# Designing a minibinder for an AsnC family regulator

The target is an AsnC family transcriptional regulator from *Jannaschia helgolandensis*.

Target sequence: MLDDIDRHLLRQWQADPDLTATDLAAILGLPAARVSRRIDRLRETGVLRGVHGVIDWGALGYTVEVSLRIQLDKTVPGAFDRFMDAARKVPEVTQMQTFLGRVDLRLTVIARDMGHWQTLYRDRILTLPHIAEIEALMHVANVKTDQSLPI

Starting minibinder: HLRIRIIMGEPDPGVSFREALEALLELFLSMIHPWLSPDGAREAKRLAREFVDSDLSEAELRGRLRDLADEIVRRYVGDGVDVDVRPPGEEDQ

This is the structural model for those sequences.
Amino acid sequence: MLDDIDRHLLRQWQADPDLTATDLAAILGLPAARVSRRIDRLRETGVLRGVHGVIDWGALGYTVEVSLRIQLDKTVPGAFDRFMDAARKVPEVTQMQTFLGRVDLRLTVIARDMGHWQTLYRDRILTLPHIAEIEALMHVANVKTDQSLPI
Amino acid sequence: HLRIRIIMGEPDPGVSFREALEALLELFLSMIHPWLSPDGAREAKRLAREFVDSDLSEAELRGRLRDLADEIVRRYVGDGVDVDVRPPGEEDQ
Repeated sequence: MLDDIDRHLLRQWQADPDLTATDLAAILGLPAARVSRRIDRLRETGVLRGVHGVIDWGALGYTVEVSLRIQLDKTVPGAFDRFMDAARKVPEVTQMQTFLGRVDLRLTVIARDMGHWQTLYRDRILTLPHIAEIEALMHVANVKTDQSLPI
Repeated sequence: HLRIRIIMGEPDPGVSFREALEALLELFLSMIHPWLSPDGAREAKRLAREFVDSDLSEAELRGRLRDLADEIVRRYVGDGVDVDVRPPGEEDQ
């Protein structure tokens, strides 16, 4: 169970992942060794799962974004788990959310251009298991000339 | 038996209805492409282009979009998938 010190530590570190144990110790008013031990426990127990960067995919040349709302064939036992396991293997799927109601999942898929999207959709998305319905949503925005997608 | 629905949100103020319709039809064609022959893909694209470039009013384009999409699916895709396309700015509530 997380205590108030653990929560304070995690809030500080989430806001600035470059903070060292010494930096966190100064912020928390604790000895650095004690902070380091708490971090080790948070990793060991799985509360702290890792650190990752957030990258603007547009800067890497991904100009297409499609939101897919998926209904699965729920008559198949384990359909959700099988779908999610397969979808995690698709690097261009940048978000996956589960829902209650008519829609079972939402995927966010990025592609370099419409040709890449078409190939990705055919080879990686349609091949995901147990799909009953796909609803595709694309938004056309007038934001920047180099980002005015014919989507 | 797969069902595909294609929707588009309200376009931003600088985007014309025809620009939004063109993008919507490009998405539609991309999503049915796995069922199209090379000849079918070419013909479906031609029909969509003629529709967008027509002298039809916005109201007429909205009213005929589903008939266009249904015709393309019947002619070139067949029975393998059910497809529903909605005009730009017409989403489920």

All structures and binding outcomes here are computer predictions, not measurements.

## Round 1: I6N

The I6N swap is predicted to impair binding, so the starting sequence remains the working design, the best so far. In this binder loop, isoleucine and asparagine alike only graze target Ala136, while binder Leu27 gains a contact with target Val66. These contacts do not explain the decline.

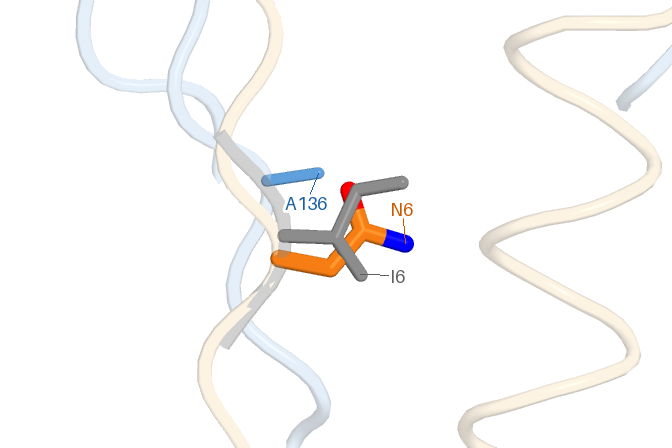
I6N beside target Ala136, with the old side chain in gray, the new one in orange and target residues in blue. The close-ups each come from a single predicted structure, whose polar contacts are dashed; the description keeps to bonds found in a majority of the models.

## Round 2: S30Q

S30Q is predicted to bind far more loosely than the working design and is discarded. Ser30, in the binder's first helix, hydrogen-bonds to target Trp117 and rests against Gln118. With glutamine, no reliable bound arrangement emerges. The longer side chain may not fit where the two helices meet.

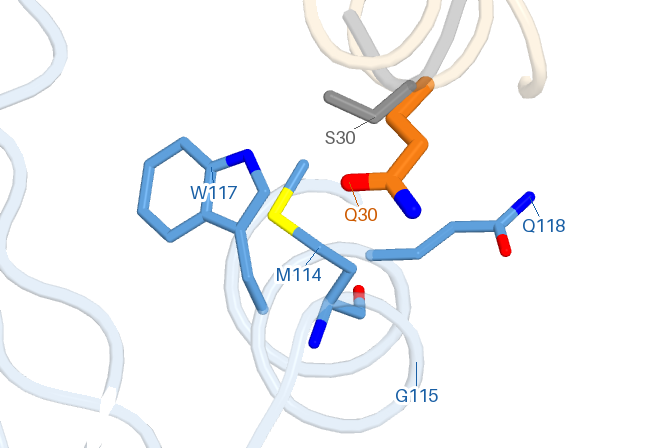
S30Q with target Met114, Gly115, Trp117 and Gln118.

## Round 3: W35Y

For the binder carrying W35Y, predicted association is on par with the working design, which keeps its tryptophan. Trp35, in the first helix, packs against target Leu126, which the smaller tyrosine only brushes. Binder Met31 loses its backbone hydrogen bond to target Tyr121, while binder Leu2 gains contact with target Ile134. The changes may offset one another.

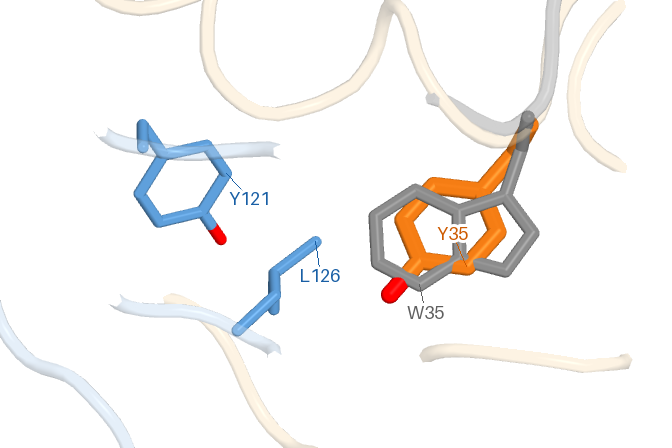
W35Y with target Tyr121 and Leu126.

## Round 4: A23G

Predicted affinity stays level for the A23G variant, and alanine is retained. Ala23, in the binder's first helix, has no consistent target contact, and glycine merely skims target Met138. The methyl group seems to contribute little in this design.

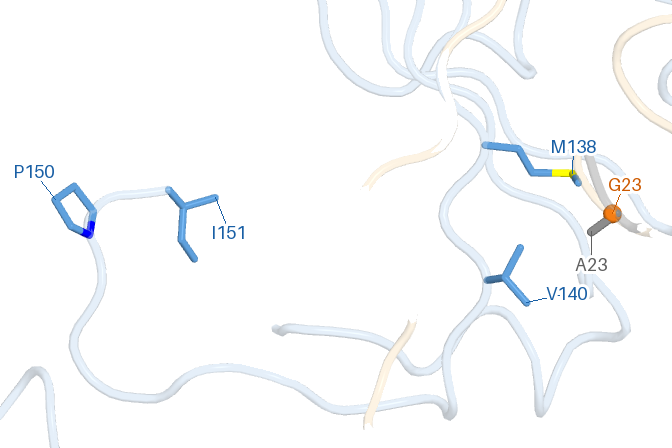
A23G with target Met138, Val140, Pro150 and Ile151.

## Round 5: H33E

Following H33E, the binder is expected to bind more weakly, so the swap is dropped. His33, in the first helix, lies against target Gln118. Glutamate gives up that contact for a salt bridge with target Arg122. Exposed charge pairs compete with water, and this one may not repay the lost packing.

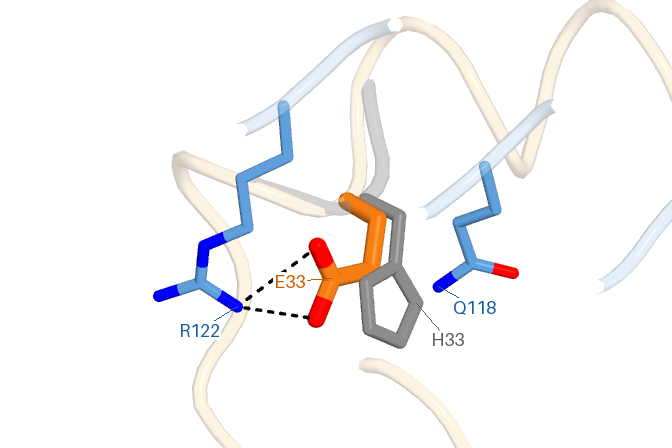
H33E with target Gln118 and Arg122.

## Round 6: L27Q

The predicted effect of L27Q is to destabilize binding, and leucine stays. From the binder's first helix, Leu27 packs against target Trp117 and Met138. Glutamine keeps only Met138, which binder Met31 now also touches. A polar amide is probably a poor match for this hydrophobic patch.

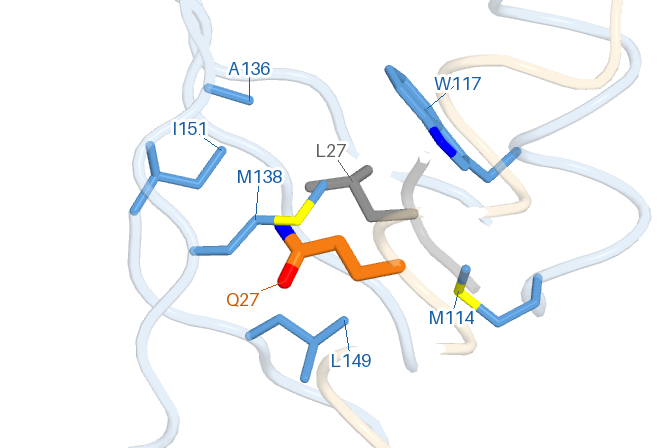
L27Q with target Met114, Trp117, Ala136, Met138, Leu149 and Ile151.

## Round 7: E10D

E10D does not move predicted binding and is not adopted. At this position in the binder's second strand, neither glutamate nor the shorter aspartate holds a lasting target contact. Binder Asp92 no longer sits near the like-charged target Glu135, without evident benefit.

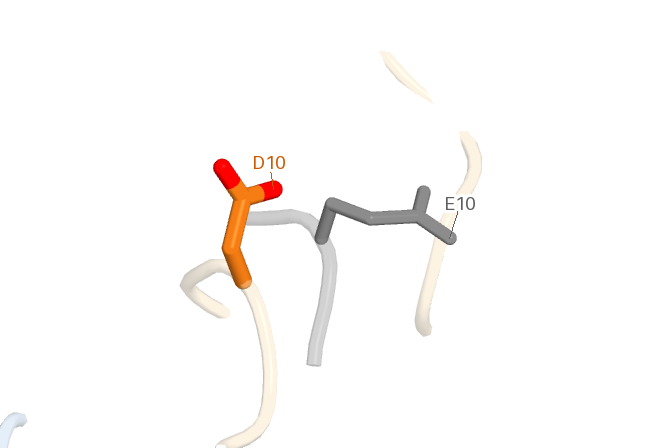
E10D, with no target residue near enough to be drawn.

## Round 8: G9V

G9V is predicted to bind more tightly and becomes the working design. Gly9, in the binder's second strand, hardly touches target Leu137 and Met138, whereas valine packs against Leu137. Binder Leu27 also reaches target Val66, and binder Asp92 is no longer near target Glu135.

Valine adds hydrophobic surface and, being β-branched, favors the extended backbone of a strand. Both properties could help it settle beside the target's strand.

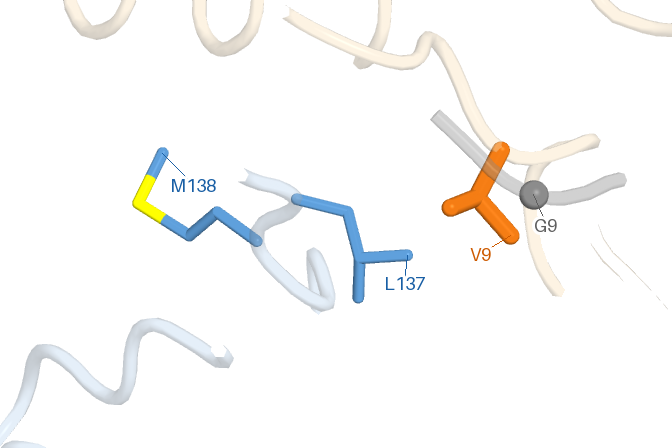
G9V with target Leu137 and Met138.

## Round 9: S30P

With S30P, association is strongly disfavored in the prediction, and the swap is rejected. Proline still touches target Gln118 but lacks serine's hydrogen bond to Trp117. Binder His33 also loses target Gln118, and binder Pro34 loses target Tyr121 and Arg122. Proline has no backbone NH to donate, so it may distort the helix and displace the next turn.

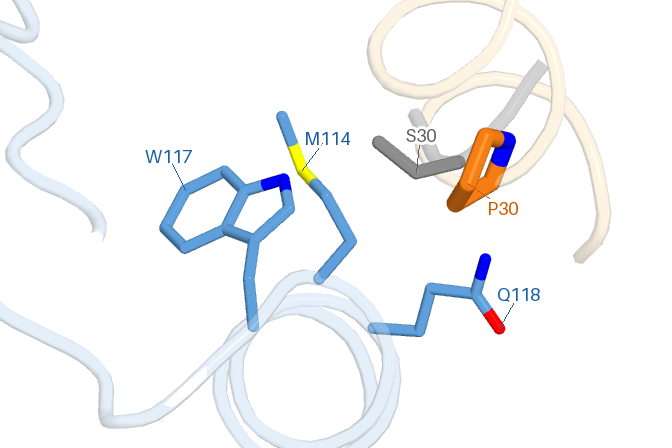
S30P with target Met114, Trp117 and Gln118.

## Round 10: H33E

For H33E, now combined with Val9, predicted affinity stays level, and histidine is kept. This time glutamate packs against target Gln118 and hydrogen-bonds to it, although binder Pro34 loses contact with target Arg122. Comparison with round 5 suggests that preserving the Gln118 contact matters more than forming a salt bridge.

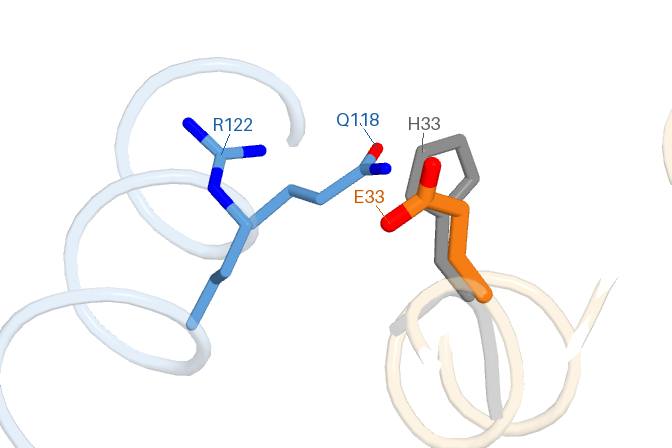
H33E with target Gln118 and Arg122.

## Round 11: S30G

Following S30G, modelled binding is much weaker, so serine remains. Glycine loses the hydrogen bond to target Trp117 and only grazes Gln118 and Tyr121. Binder Met31 loses its backbone hydrogen bond to target Tyr121, and binder Pro34 no longer packs on that ring.

Glutamine, proline and glycine all fare badly here. The likeliest reading is that the site needs both serine's small size and its hydroxyl.

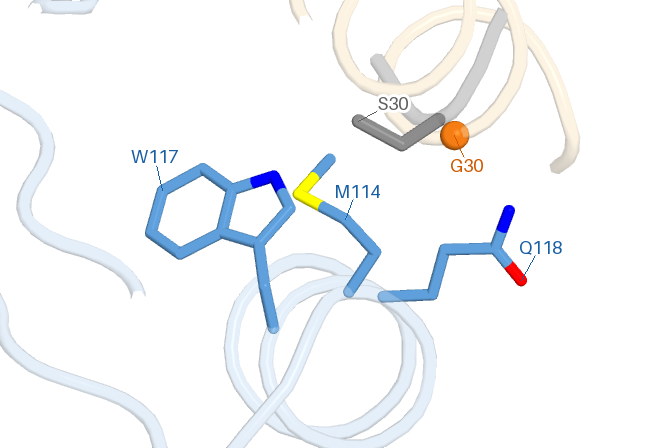
S30G with target Met114, Trp117 and Gln118.

## Round 12: P34V

P34V is computed to destabilize binding and is set aside. Pro34, in the binder's first helix, nestles against target Tyr121, Arg122 and Leu126, but valine touches only Arg122. The binder also loses hydrogen bonds from Met31 to target Tyr121 and from Asp12 to target His139, along with Val15's packing on target Val140. Proline's compact ring appears to fit this spot better than a branched side chain.

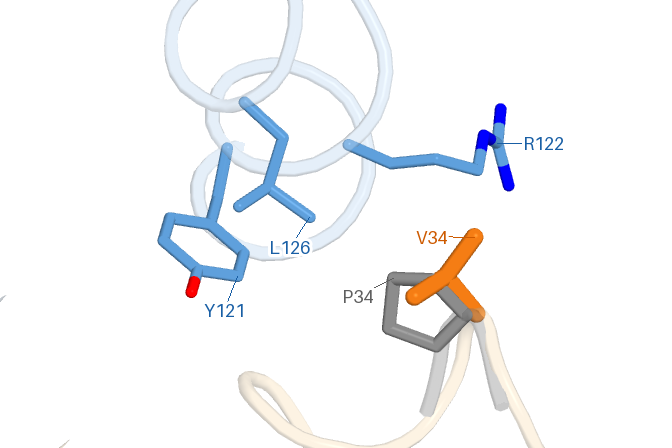
P34V with target Tyr121, Arg122 and Leu126.

## Round 13: E26A

E26A leaves predicted binding about where it was and is not carried forward. Glu26, in the binder's first helix, lies against target Met114, which alanine scarcely reaches. The hydrogen bond from binder Asp12 to target His139 disappears too. Neither interaction seems essential.

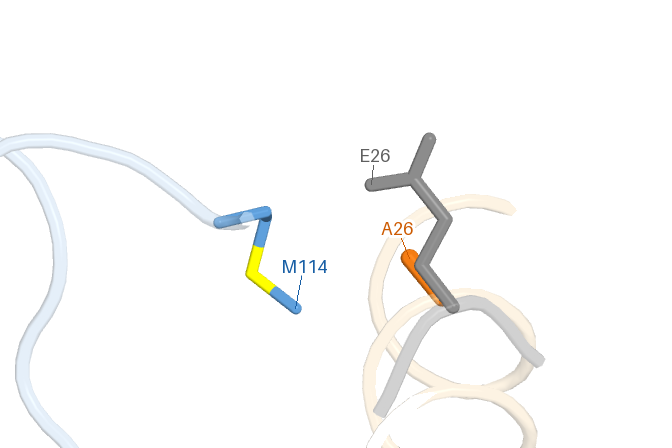
E26A with target Met114.

## Round 14: L27A

L27A is expected to bind far more loosely, and leucine is retained. In the working design, binder Leu27 touches target Val66, Trp117, Ala136, Leu137 and Met138, while alanine reaches only Met138. Binder Met8 gains target Val140, but binder Val9, Asp12 and Ser30 lose contacts with target Leu137, His139 and Gln118, respectively.

Together with L27Q, this suggests that position 27 needs both bulk and hydrophobicity to fill the space between the target's helix and strands.

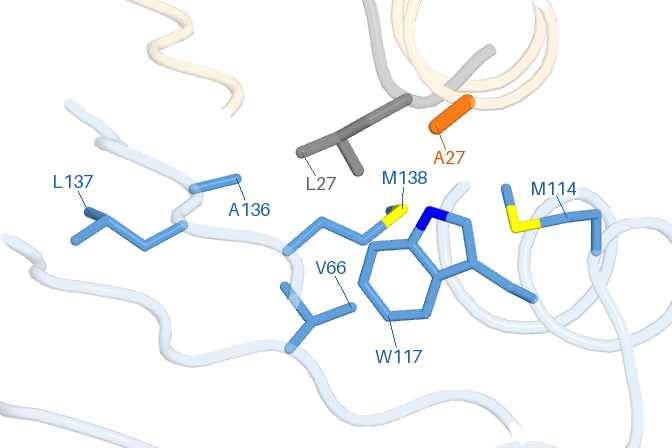
L27A with target Val66, Met114, Trp117, Ala136, Leu137 and Met138.

## Round 15: A23Q

For the binder carrying A23Q, predicted association is less favorable, so alanine stays. Ala23 now lightly touches target Met138 and Val140. Glutamine packs against Met138, but binder Val15 loses target Val140 and binder Asp12 loses its hydrogen bond to target His139. Since glycine was tolerated earlier, the larger residue may be crowding the neighboring binder loop off the target.

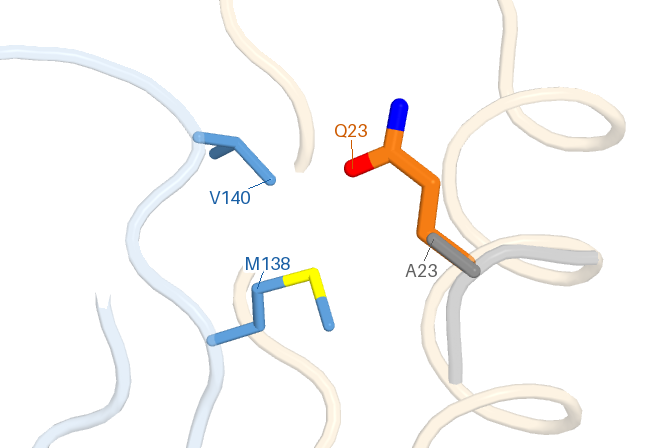
A23Q with target Met138 and Val140.

## Round 16: I6N

For I6N, now combined with Val9, predicted affinity rises, and the variant becomes the working design. Where Ile6 only brushes target Ala136, asparagine packs against target Glu135. Binder Arg5 and Ile7 both give up packing on Glu135, and Arg5 packs on target Glu133. The backbone hydrogen bonding to target Ala136 passes from binder Arg5 to Met8, which also packs against target Leu137.

Asparagine readily adopts unusual backbone angles, so it may let this loop realign the binder's strands along the target. The same swap was unfavorable in round 1, which suggests that the benefit depends on Val9.

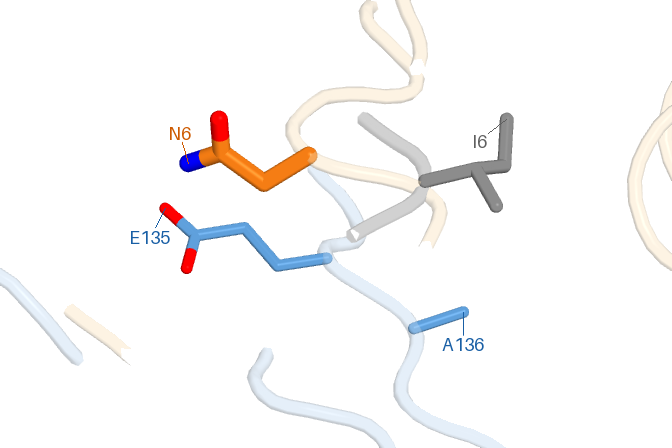
I6N with target Glu135 and Ala136.

## Round 17: E10R

Following E10R, the binder is expected to bind about as strongly as before, and glutamate is kept. Binder residue 10 now packs against target Leu137 and makes backbone hydrogen bonds with target Met138 and Val140. Arginine preserves all of these. The indifference to charge reversal fits a position that works mainly through its backbone.

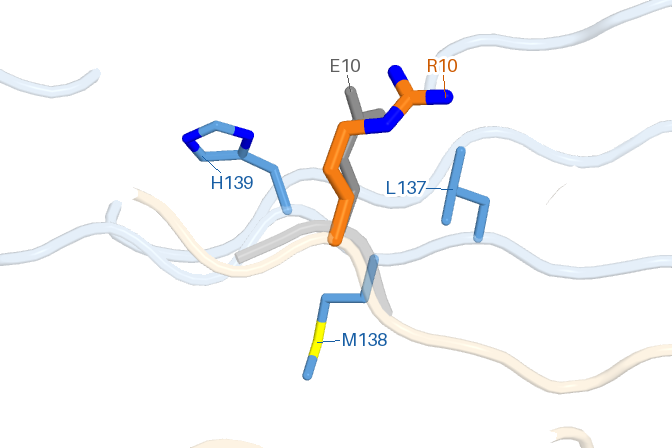
E10R with target Leu137, Met138 and His139.

## Round 18: M8K

M8K is neutral for predicted binding and is not adopted. In the binder's second strand, both residues form backbone hydrogen bonds with target Ala136 and Met138 and pack against Leu137. Lysine's long aliphatic stem can plausibly stand in for methionine while its charge stays in water.

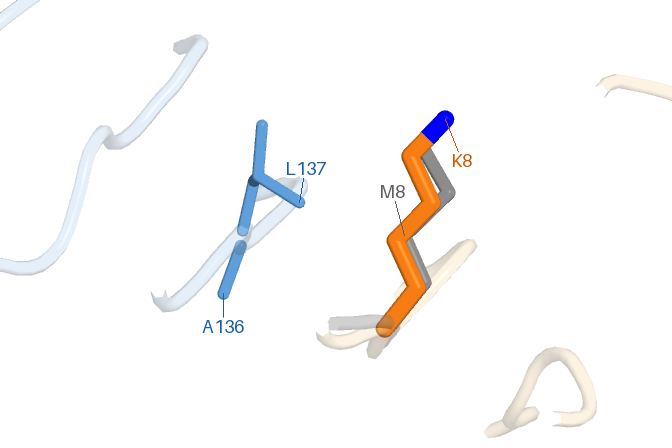
M8K with target Ala136 and Leu137.

## The final design

The best design combines G9V and I6N. It is predicted to bind far better than the starting sequence, with a confidently modelled interface.

Final sequence: HLRIRNIMVEPDPGVSFREALEALLELFLSMIHPWLSPDGAREAKRLAREFVDSDLSEAELRGRLRDLADEIVRRYVGDGVDVDVRPPGEEDQ

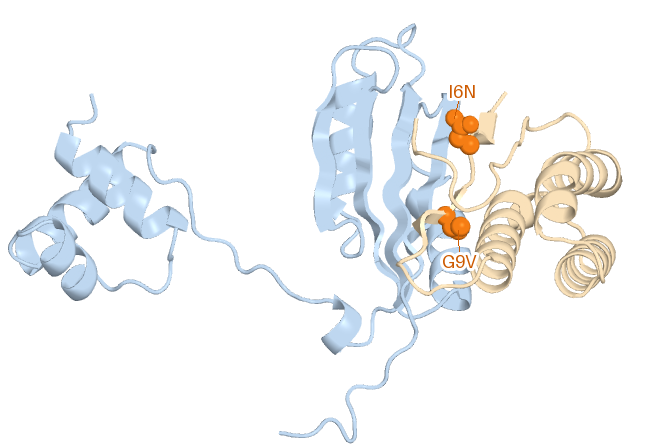
The final complex, with the target in pale blue, the binder in pale orange and the side chains at positions 6 and 9 as orange spheres.

## What this target wants from a binder

The predictions favor a binder that pairs its backbone with the target's strand from Ala132 to Val140, here through binder Arg3, Arg5, Met8, Glu10 and Asp12. Arg3 adds a salt bridge to target Glu133. Position 9 favors valine over glycine, and in the final design it packs against target Met138 and Val140. Asparagine at position 6 is favored only alongside that valine. Positions 8 and 10 tolerate the charge changes tried.

The binder's helix covers the adjoining surface. The predictions favor a bulky hydrophobic leucine at 27 against target Trp117 and Met138, a small serine at 30 hydrogen-bonded to Trp117, and proline at 34 against target Tyr121, Arg122 and Leu126. Position 23 does best small, and position 33 does best when it keeps contact with target Gln118. Alanine at 26 and tyrosine at 35 are tolerated.

The changes to avoid, according to the predictions, are replacing Ser30, shrinking Leu27 or making it polar, putting valine at 34, and crowding position 23. A new contact or salt bridge is no guarantee of better predicted binding, and a swap's effect can reverse when a nearby residue changes.